A tryptophan on one of the target's helices offers a binder two things at once: a broad aromatic face to lean against and a ring NH for hydrogen bonding. It belongs to a transglycosylase SLT domain-containing protein from Alphaproteobacteria, and the sequence here may be just one domain of that protein.

Target: MSRFIWATALAVLLASCGARYQPPHNMDDACSIATERPKYMRAFKAAERKWGVPVHVQMATIYHESSFRGNARTPFRYVLGILPVGRQSSAYGYSQALDGTWDDYRAATGKRRARRDRMDDAADFIGWYMTKSRDRNGIALTDARNQYLAYHEGHSGYARGSHNAKSWLLRTSGNVESRSAMYARQLASCSR

Starting minibinder, 64 residues: MTEEERQARRMSLLNRLRQHPADPAVQREAREALENDPDPWTQKRIQELLQQHEDDQRARRDRQ

In silico complex, binder last:
């Protein structure tokens, strides 16, 4: 009796934690996302007001960075087949920001308690990062392709053209551009 | 298969690709996932690991 009660209670608790990070059911439809996750849309609109990065650029970036998973992490390395010794990188959360870049964001904005697994903080971070890309590299905030390239390679890497050696990244940035445009058209149709 | 089970299988592939990037079977599985799994997070992680492997191989050749 007690084993079944505890197992059921544990399963419910795990399901509740997992449900917090479930992605929207139809990520190909911005109107569906907006209906299902109004808090996400509030976060994107707040960042757009503050930083000028369009909602659809933010959404396309988050789709490609984390598939809208707030707890997305890179894989662990293992030794002896079972002992984890670290992750591929420190990328985490909706934005996949690295630890150092997140620390820079918190220091620059004063948002000392910002978390990568909260959409409002992730959207604000994207706004901050992309305005830096505009200021440093002249990339328009509406240019989802180049904003994504600079996001991935860093401001200095983009300036040096490091993305040009990565054909998969160039293709992915094209997909980011296309998804951004798709989201923009959809949001216009549903009075987001 | 549940979304949790699907994500566990994605993570298993990514871990094996990180640990054994030169293994032909792992390489084949990774490239099949790029064709068949539409999840953009998984595709990005696979692409990064394949790029890292290619860079490591180039660095080894340059040192010889």
């Amino acid at each position: 009796m007690s084993r079944f009660i505890w197992a059921t209670a544990l399963a419910v608790l795990l399901a509740s934690c997992g449900a917090r990070y479930q992605p929207p059911h139809n990520m190909d439809d911005a109107c569906s996302i907006a209906t299902e996750r109004p808090k996400y849309m509030r976060a994107f609109k707040a960042a757009e007001r503050k930083w000028g990065v369009p909602v659809h650029v933010q959404m396309a970036t988050i789709y490609h960075e984390s598939s809208f998973r707030g707890n997305a992490r890179t894989p662990f390395r293992y030794v002896l087949g079972i002992l984890p010794v670290g992750r591929q990188s420190s990328a985490y959360g909706y934005s996949q920001a690295l630890d150092g870049t997140w620390d820079d964001y918190r220091a620059a904005t004063g948002k000392r308690r910002a978390r990568r697994d909260r959409m409002d903080d992730a959207a604000d971070f994207i706004g901050w990062y992309m305005t830096k890309s505009r200021d440093r590299n002249g990339i328009a905030l509406t240019d989802a392709r180049n904003q994504y390239l600079a996001y991935h390679e860093g401001h200095s890497g983009y300036a040096r053209g490091s993305h040009n050696a990565k054909s998969w990244l160039l293709r992915t940035s094209g997909n980011v551009e296309s998804r951004s445009a798709m989201y923009a058209r959809q949001l216009a149709s549903c009075s987001r | 298969m549940t979304e949790e089970e699907r994500q566990a299988r994605r993570m298993s592939l990514l871990n094996r690709l990180r640990q054994h990037p030169a293994d032909p079977a792992v390489q084949r599985e990774a490239r099949e996932a790029l064709e068949n799994d539409p999840d953009p997070w998984t595709q990005k992680r696979i692409q990064e690991l394949l790029q890292q492997h290619e860079d490591d191989q180039r660095a080894r050749r340059d040192r010889q």

That tryptophan is the target's W168. The binder's third helix runs past it and across the target's Y63 to S67 stretch, while the first helix meets the target's R69 and P75 to Y78. Each design mutates the parent sequence, meaning the best one so far. All structures and binding effects here are computed, not measured, and could be mistaken.

## Design 1: P40Q

P40Q has an unfavorable predicted effect on binding. The binder's P40 sits at the start of the third helix, nestled against the target's Y63, H64 and S67. Proline is compact, rigid and well suited to starting a helix, whereas glutamine is flexible and polar. The variant cannot be placed reliably on the target, so its contacts are unknown, and the parent sequence stays.

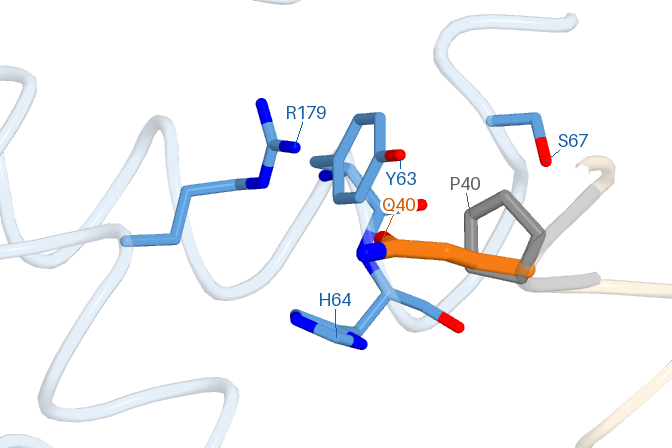
P40Q laid onto the parent's pose, with the old side chain in gray, the new one in orange and the target's Y63, H64, S67 and R179 in blue. Here and below, any dashes link polar atoms that lie close in one sampled model; the description keeps to bonds found in a majority of the models.

## Design 2: P40A

The P40A substitution reduces predicted affinity for the target. Alanine is small and helix-friendly, yet it too leaves the binding position uncertain. Extra bulk cannot be the problem here, which suggests that the proline ring itself matters, through its fit against the target's Y63 and H64 or its hold on the backbone. P40 stays.

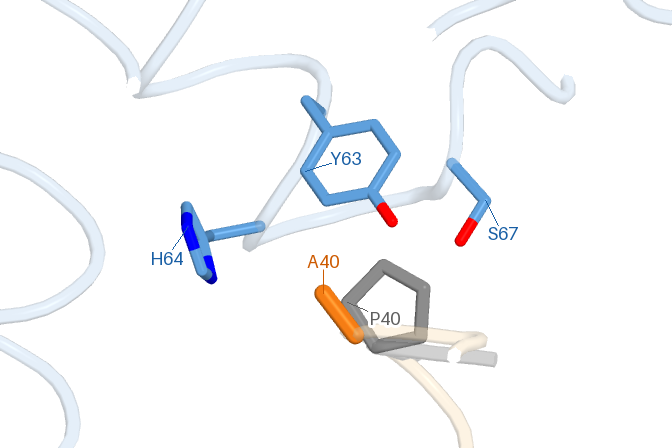
P40A beside the target's Y63, H64 and S67.

## Design 3: Q51F

If Q51F were made, binding would be expected to improve greatly. Farther along the third helix, the binder's Q51 hydrogen bonds to the target's W168. Phenylalanine trades that bond for close contact with both W168 and the target's K166, and its flat ring plausibly suits the indole and the lysine's hydrocarbon stem. Elsewhere, the binder's Q7 settles against the target's R69, and its R18 against the target's P75, so the gain may not be purely local. This becomes the parent sequence.

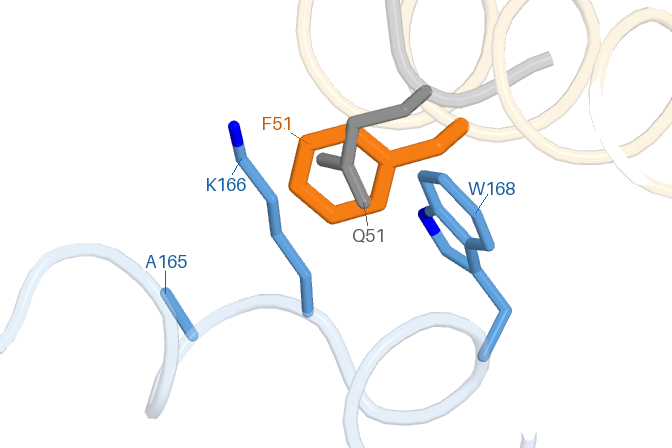
Q51F with the target's A165, K166 and W168.

## Design 4: Q7N

If Q7N is made, predicted binding is much poorer. Asparagine keeps glutamine's amide on a chain one carbon shorter, and from this first-helix position it only grazes the target's R69. The binder's N15 and Q19 also lose hydrogen bonds to the target's backbone at F76 and Y78 respectively, and its R18 leaves the target's P75. In this model, the loosening extends well along the helix. Q7 stays.

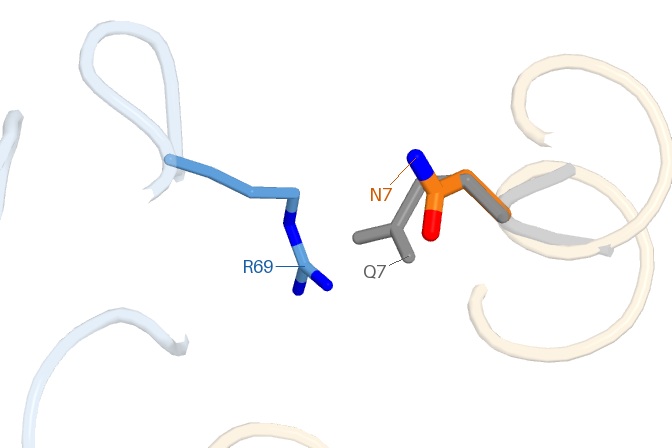
Q7N near the target's R69.

## Design 5: Q47H

Of the parent sequence and the Q47H variant, the better predicted binder is the variant. Binder position 47, a helical turn before F51, rests against the target's W168 with either side chain. Histidine's flat ring may be a better partner for the indole than a flexible amide. The binder's K44 also gains close contact with its salt-bridge partner, the target's E65. H47 is carried forward.

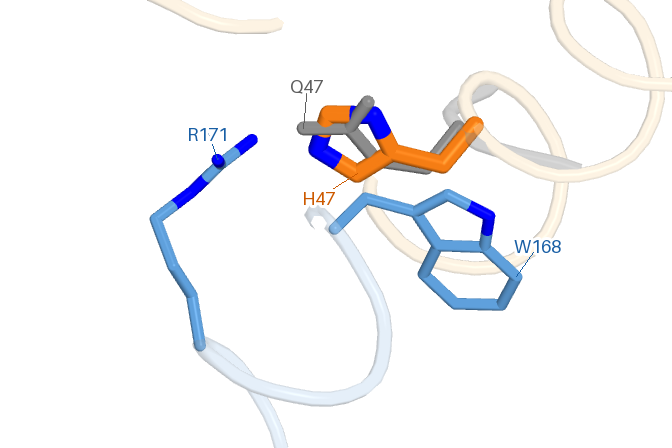
Q47H with the target's W168 and R171.

## Design 6: Q7N with H47 in place

With Q7N on this new parent sequence, predicted affinity worsens sharply. The asparagine now hydrogen bonds to the target's R69, where glutamine lay against it, so it can evidently reach. However, the binder's N15 loses a hydrogen bond to the target's Y78, and its K44 loses the close fit with the target's E65. The local contact does not explain the drop. Q7 is kept.

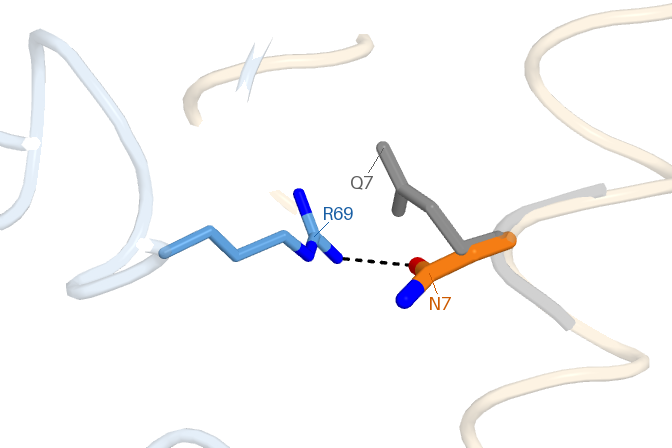
Q7N and the target's R69, in the H47 background.

## Design 7: P40W

For P40W, the predicted effect on binding is strongly unfavorable, and no dependable bound structure emerges. Tryptophan may be too large for the spot by the target's Y63, H64 and S67. But small, polar and aromatic replacements have all fallen short, so losing proline's shape and rigidity is the likelier common cause. The parent sequence is unchanged.

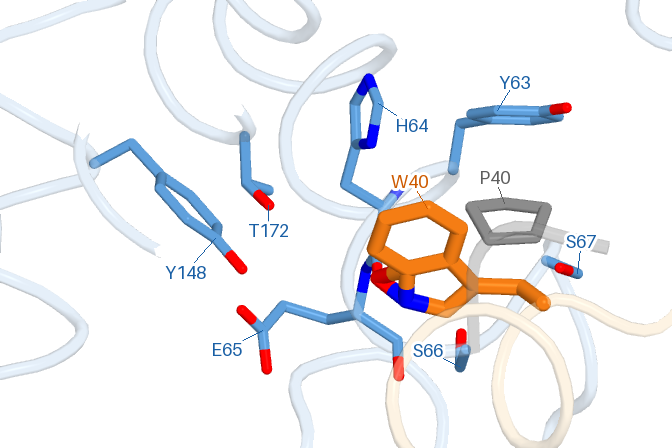
P40W among the target's Y63, H64, E65, S66, S67, Y148 and T172.

## Design 8: K44L and H47W

Together, the K44L and H47W substitutions greatly reduce predicted affinity. Leucine still touches the target's E65 and W168, as the binder's K44 does, but it cannot form the salt bridge to E65. W47 meets the target's W168 just as histidine does. On the first helix, N15 loses the target's Y78 and R18 loses the target's P75.

Leaving a glutamate without its positive partner is a plausible cost, though the bulkier ring at 47 could also be responsible. Neither mutation is kept.

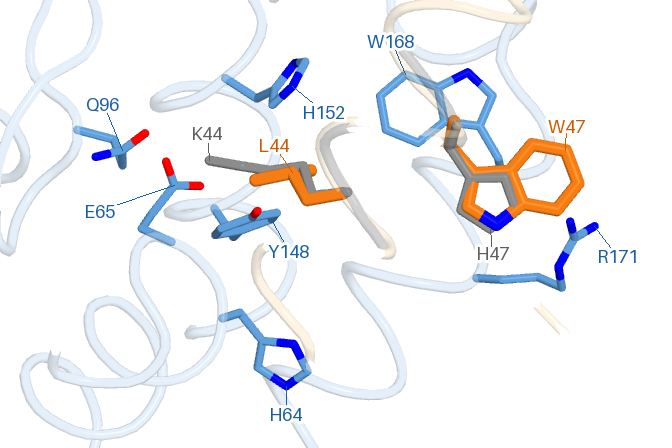
K44L and H47W with the target's H64, E65, Q96, Y148, H152, W168 and R171.

## Design 9: L49S and F51I

If L49S and F51I were both made, modelled binding would be badly compromised. The binder's L49 lies against the target's Q88, which the small, polar serine scarcely reaches. At 51, isoleucine touches the target's W168 in place of phenylalanine's contact with the target's K166. The binder's N15 also loses its hydrogen bond to the target's Y78, and R18 pulls away from the target's F76 and R77. Either mutation could account for the loss, and both are dropped.

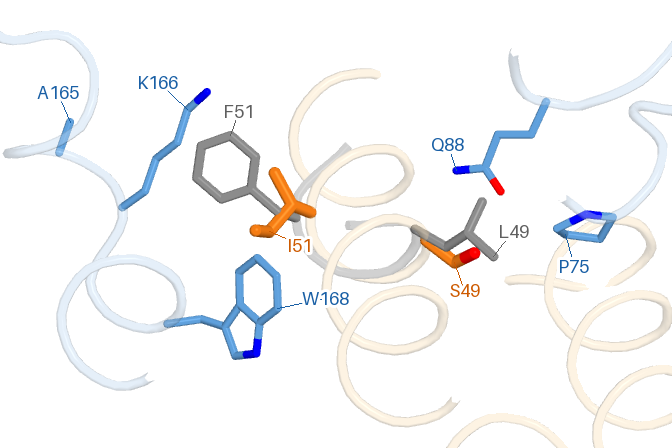
L49S and F51I with the target's P75, Q88, A165, K166 and W168.

## Design 10: D39A and L49F

If D39A and L49F are made, binding is predicted to be far poorer. The binder's D39, in the loop before the third helix, hydrogen bonds to the target's S67, which alanine's side chain cannot do. Phenylalanine puts a larger, stiffer group where L49 meets the target's Q88. The complex is too uncertain to show new contacts, and the two effects cannot be separated. The parent sequence stands.

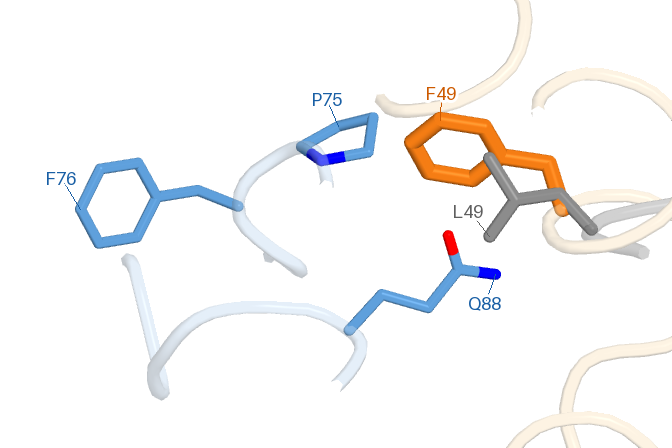
L49F with the target's P75, F76 and Q88.

## Design 11: F51V

Between the parent sequence and the F51V variant, the parent is by far the better predicted binder. Valine gives up the contact with the target's K166 and only brushes the target's W168. It is probably too short, and its branching next to the backbone is less comfortable in a helix. The binder's N15 also loses hydrogen bonds to the target's F76 backbone and Y78, and R18 comes off the target's Q88. F51 stays.

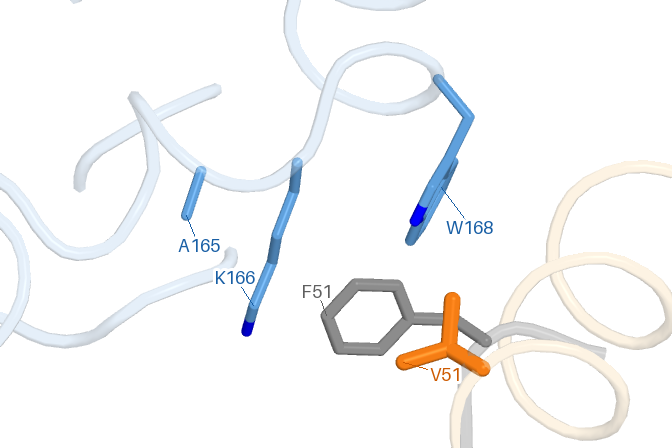
F51V with the target's A165, K166 and W168.

## Design 12: W41F

With W41F, predicted affinity improves. The binder's W41, early in the third helix, sits against the target's S66 and A72 and hydrogen bonds to the target's Q96. Phenylalanine keeps the first contacts, along with the backbone hydrogen bond to the target's S67, and now simply rests against Q96. The smaller ring may fit more comfortably, and the side-chain hydrogen bond appears dispensable.

Meanwhile, the binder's R18 gains contact and a hydrogen bond with the target's R87, the bond going to its backbone, while N15 lets go of the target's Y78. F41 joins the parent sequence.

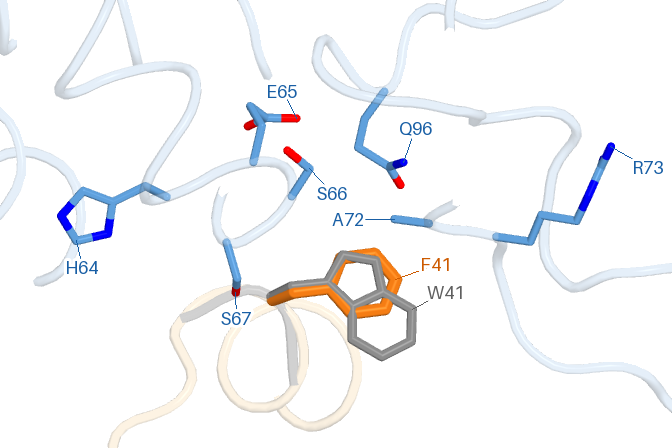
W41F among the target's H64, E65, S66, S67, A72, R73 and Q96.

## Design 13: L14I

L14I has a strongly unfavorable predicted effect on binding. Both isomers touch the target's P75 from the first helix, but isoleucine branches closer to the backbone. That may shift the helix, since the binder's N15 and R18 lose hydrogen bonds to the target's backbone at F76 and G86 respectively, and R18 slips off P75. L14 is retained.

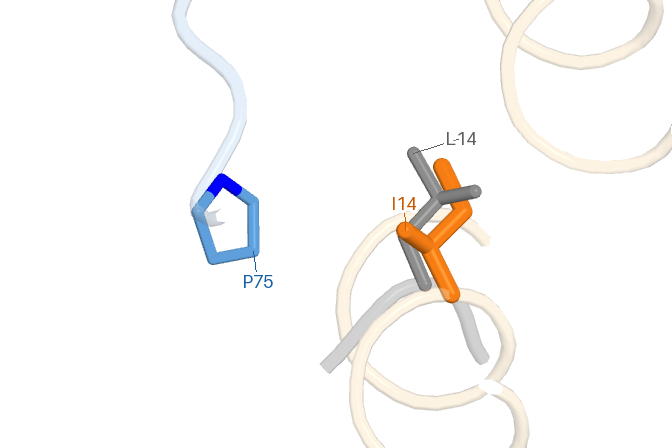
L14I against the target's P75.

## Design 14: Q7N with F41 in place

On this parent sequence, the Q7N substitution is roughly neutral for predicted affinity. Glutamine and asparagine both lie against the target's R69 and hydrogen bond to it. The earlier large losses came with disrupted contacts elsewhere, so the cost of the shorter side chain seems to depend on the rest of the interface. With nothing gained, Q7 stays.

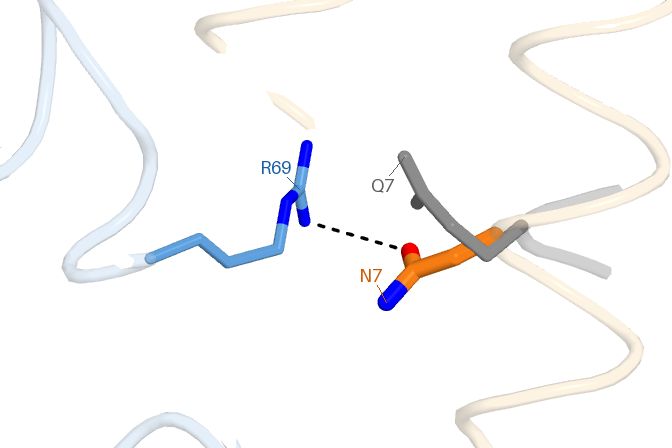
Q7N and the target's R69, in the F41 background.

## Design 15: R45M and F51Q

If R45M and F51Q were made together, binding would be expected to improve. The binder's R45, in the third helix, touches the target's T74 and hydrogen bonds to the target's Q96. Methionine loses that bond but spreads across the target's T74, P75 and Q88, a patch that plausibly suits a flexible, nonpolar chain. Position 51 returns to glutamine, exchanging contact with the target's K166 for the original hydrogen bond to the target's W168.

The binder's L49 also reaches the target's P75, and its R18 gains a hydrogen bond to the target's Q88 as its E48 loses one. Methionine is a tempting explanation, given phenylalanine's earlier advantage at 51, but neither mutation is tested alone here. Both are kept.

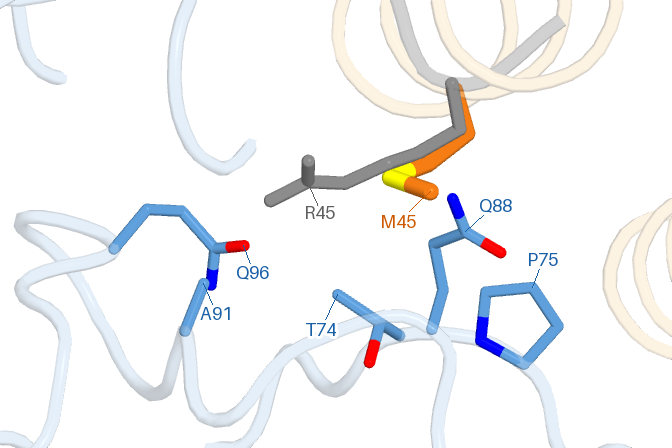
R45M with the target's T74, P75, Q88, A91 and Q96.

## What this target wants

The best design overall differs from the start by W41F, R45M and Q47H. It is predicted to bind far better, with a confidently modelled interface.

Final sequence: MTEEERQARRMSLLNRLRQHPADPAVQREAREALENDPDPFTQKMIHELLQQHEDDQRARRDRQ

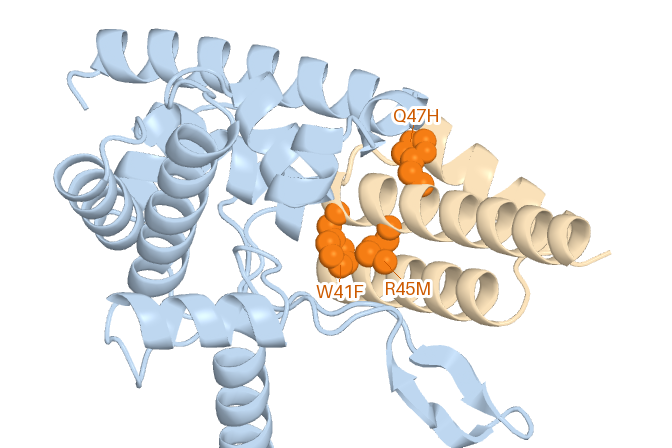
The final complex, with the target in pale blue, the binder in pale orange and the side chains that differ from the start as orange spheres.

The predictions favor a third helix that begins with P40 against the target's Y63, H64 and S67, followed by phenylalanine over tryptophan at 41. Around the target's W168, they favor histidine at 47 and a side chain with reach at 51. Phenylalanine beats glutamine there in the one direct comparison, though glutamine serves in the best design.

The best model covers the target's P75 with the binder's nonpolar L14, M45 and L49. Its polar anchors are D39 to the target's S67 and R69, K44 to the target's E65, and E48 to the target's H152. On the first helix, Q7 meets the target's R69, while N15, R18 and Q19 hydrogen bond to the target's backbone. Several of the large predicted losses coincide with N15 and R18 slipping.

The predictions argue against replacing P40, or putting isoleucine at 14 or valine at 51, and asparagine at 7 is neutral at best. They also disfavor K44L with H47W, L49S with F51I, and D39A with L49F, although these verdicts apply only to the pairs.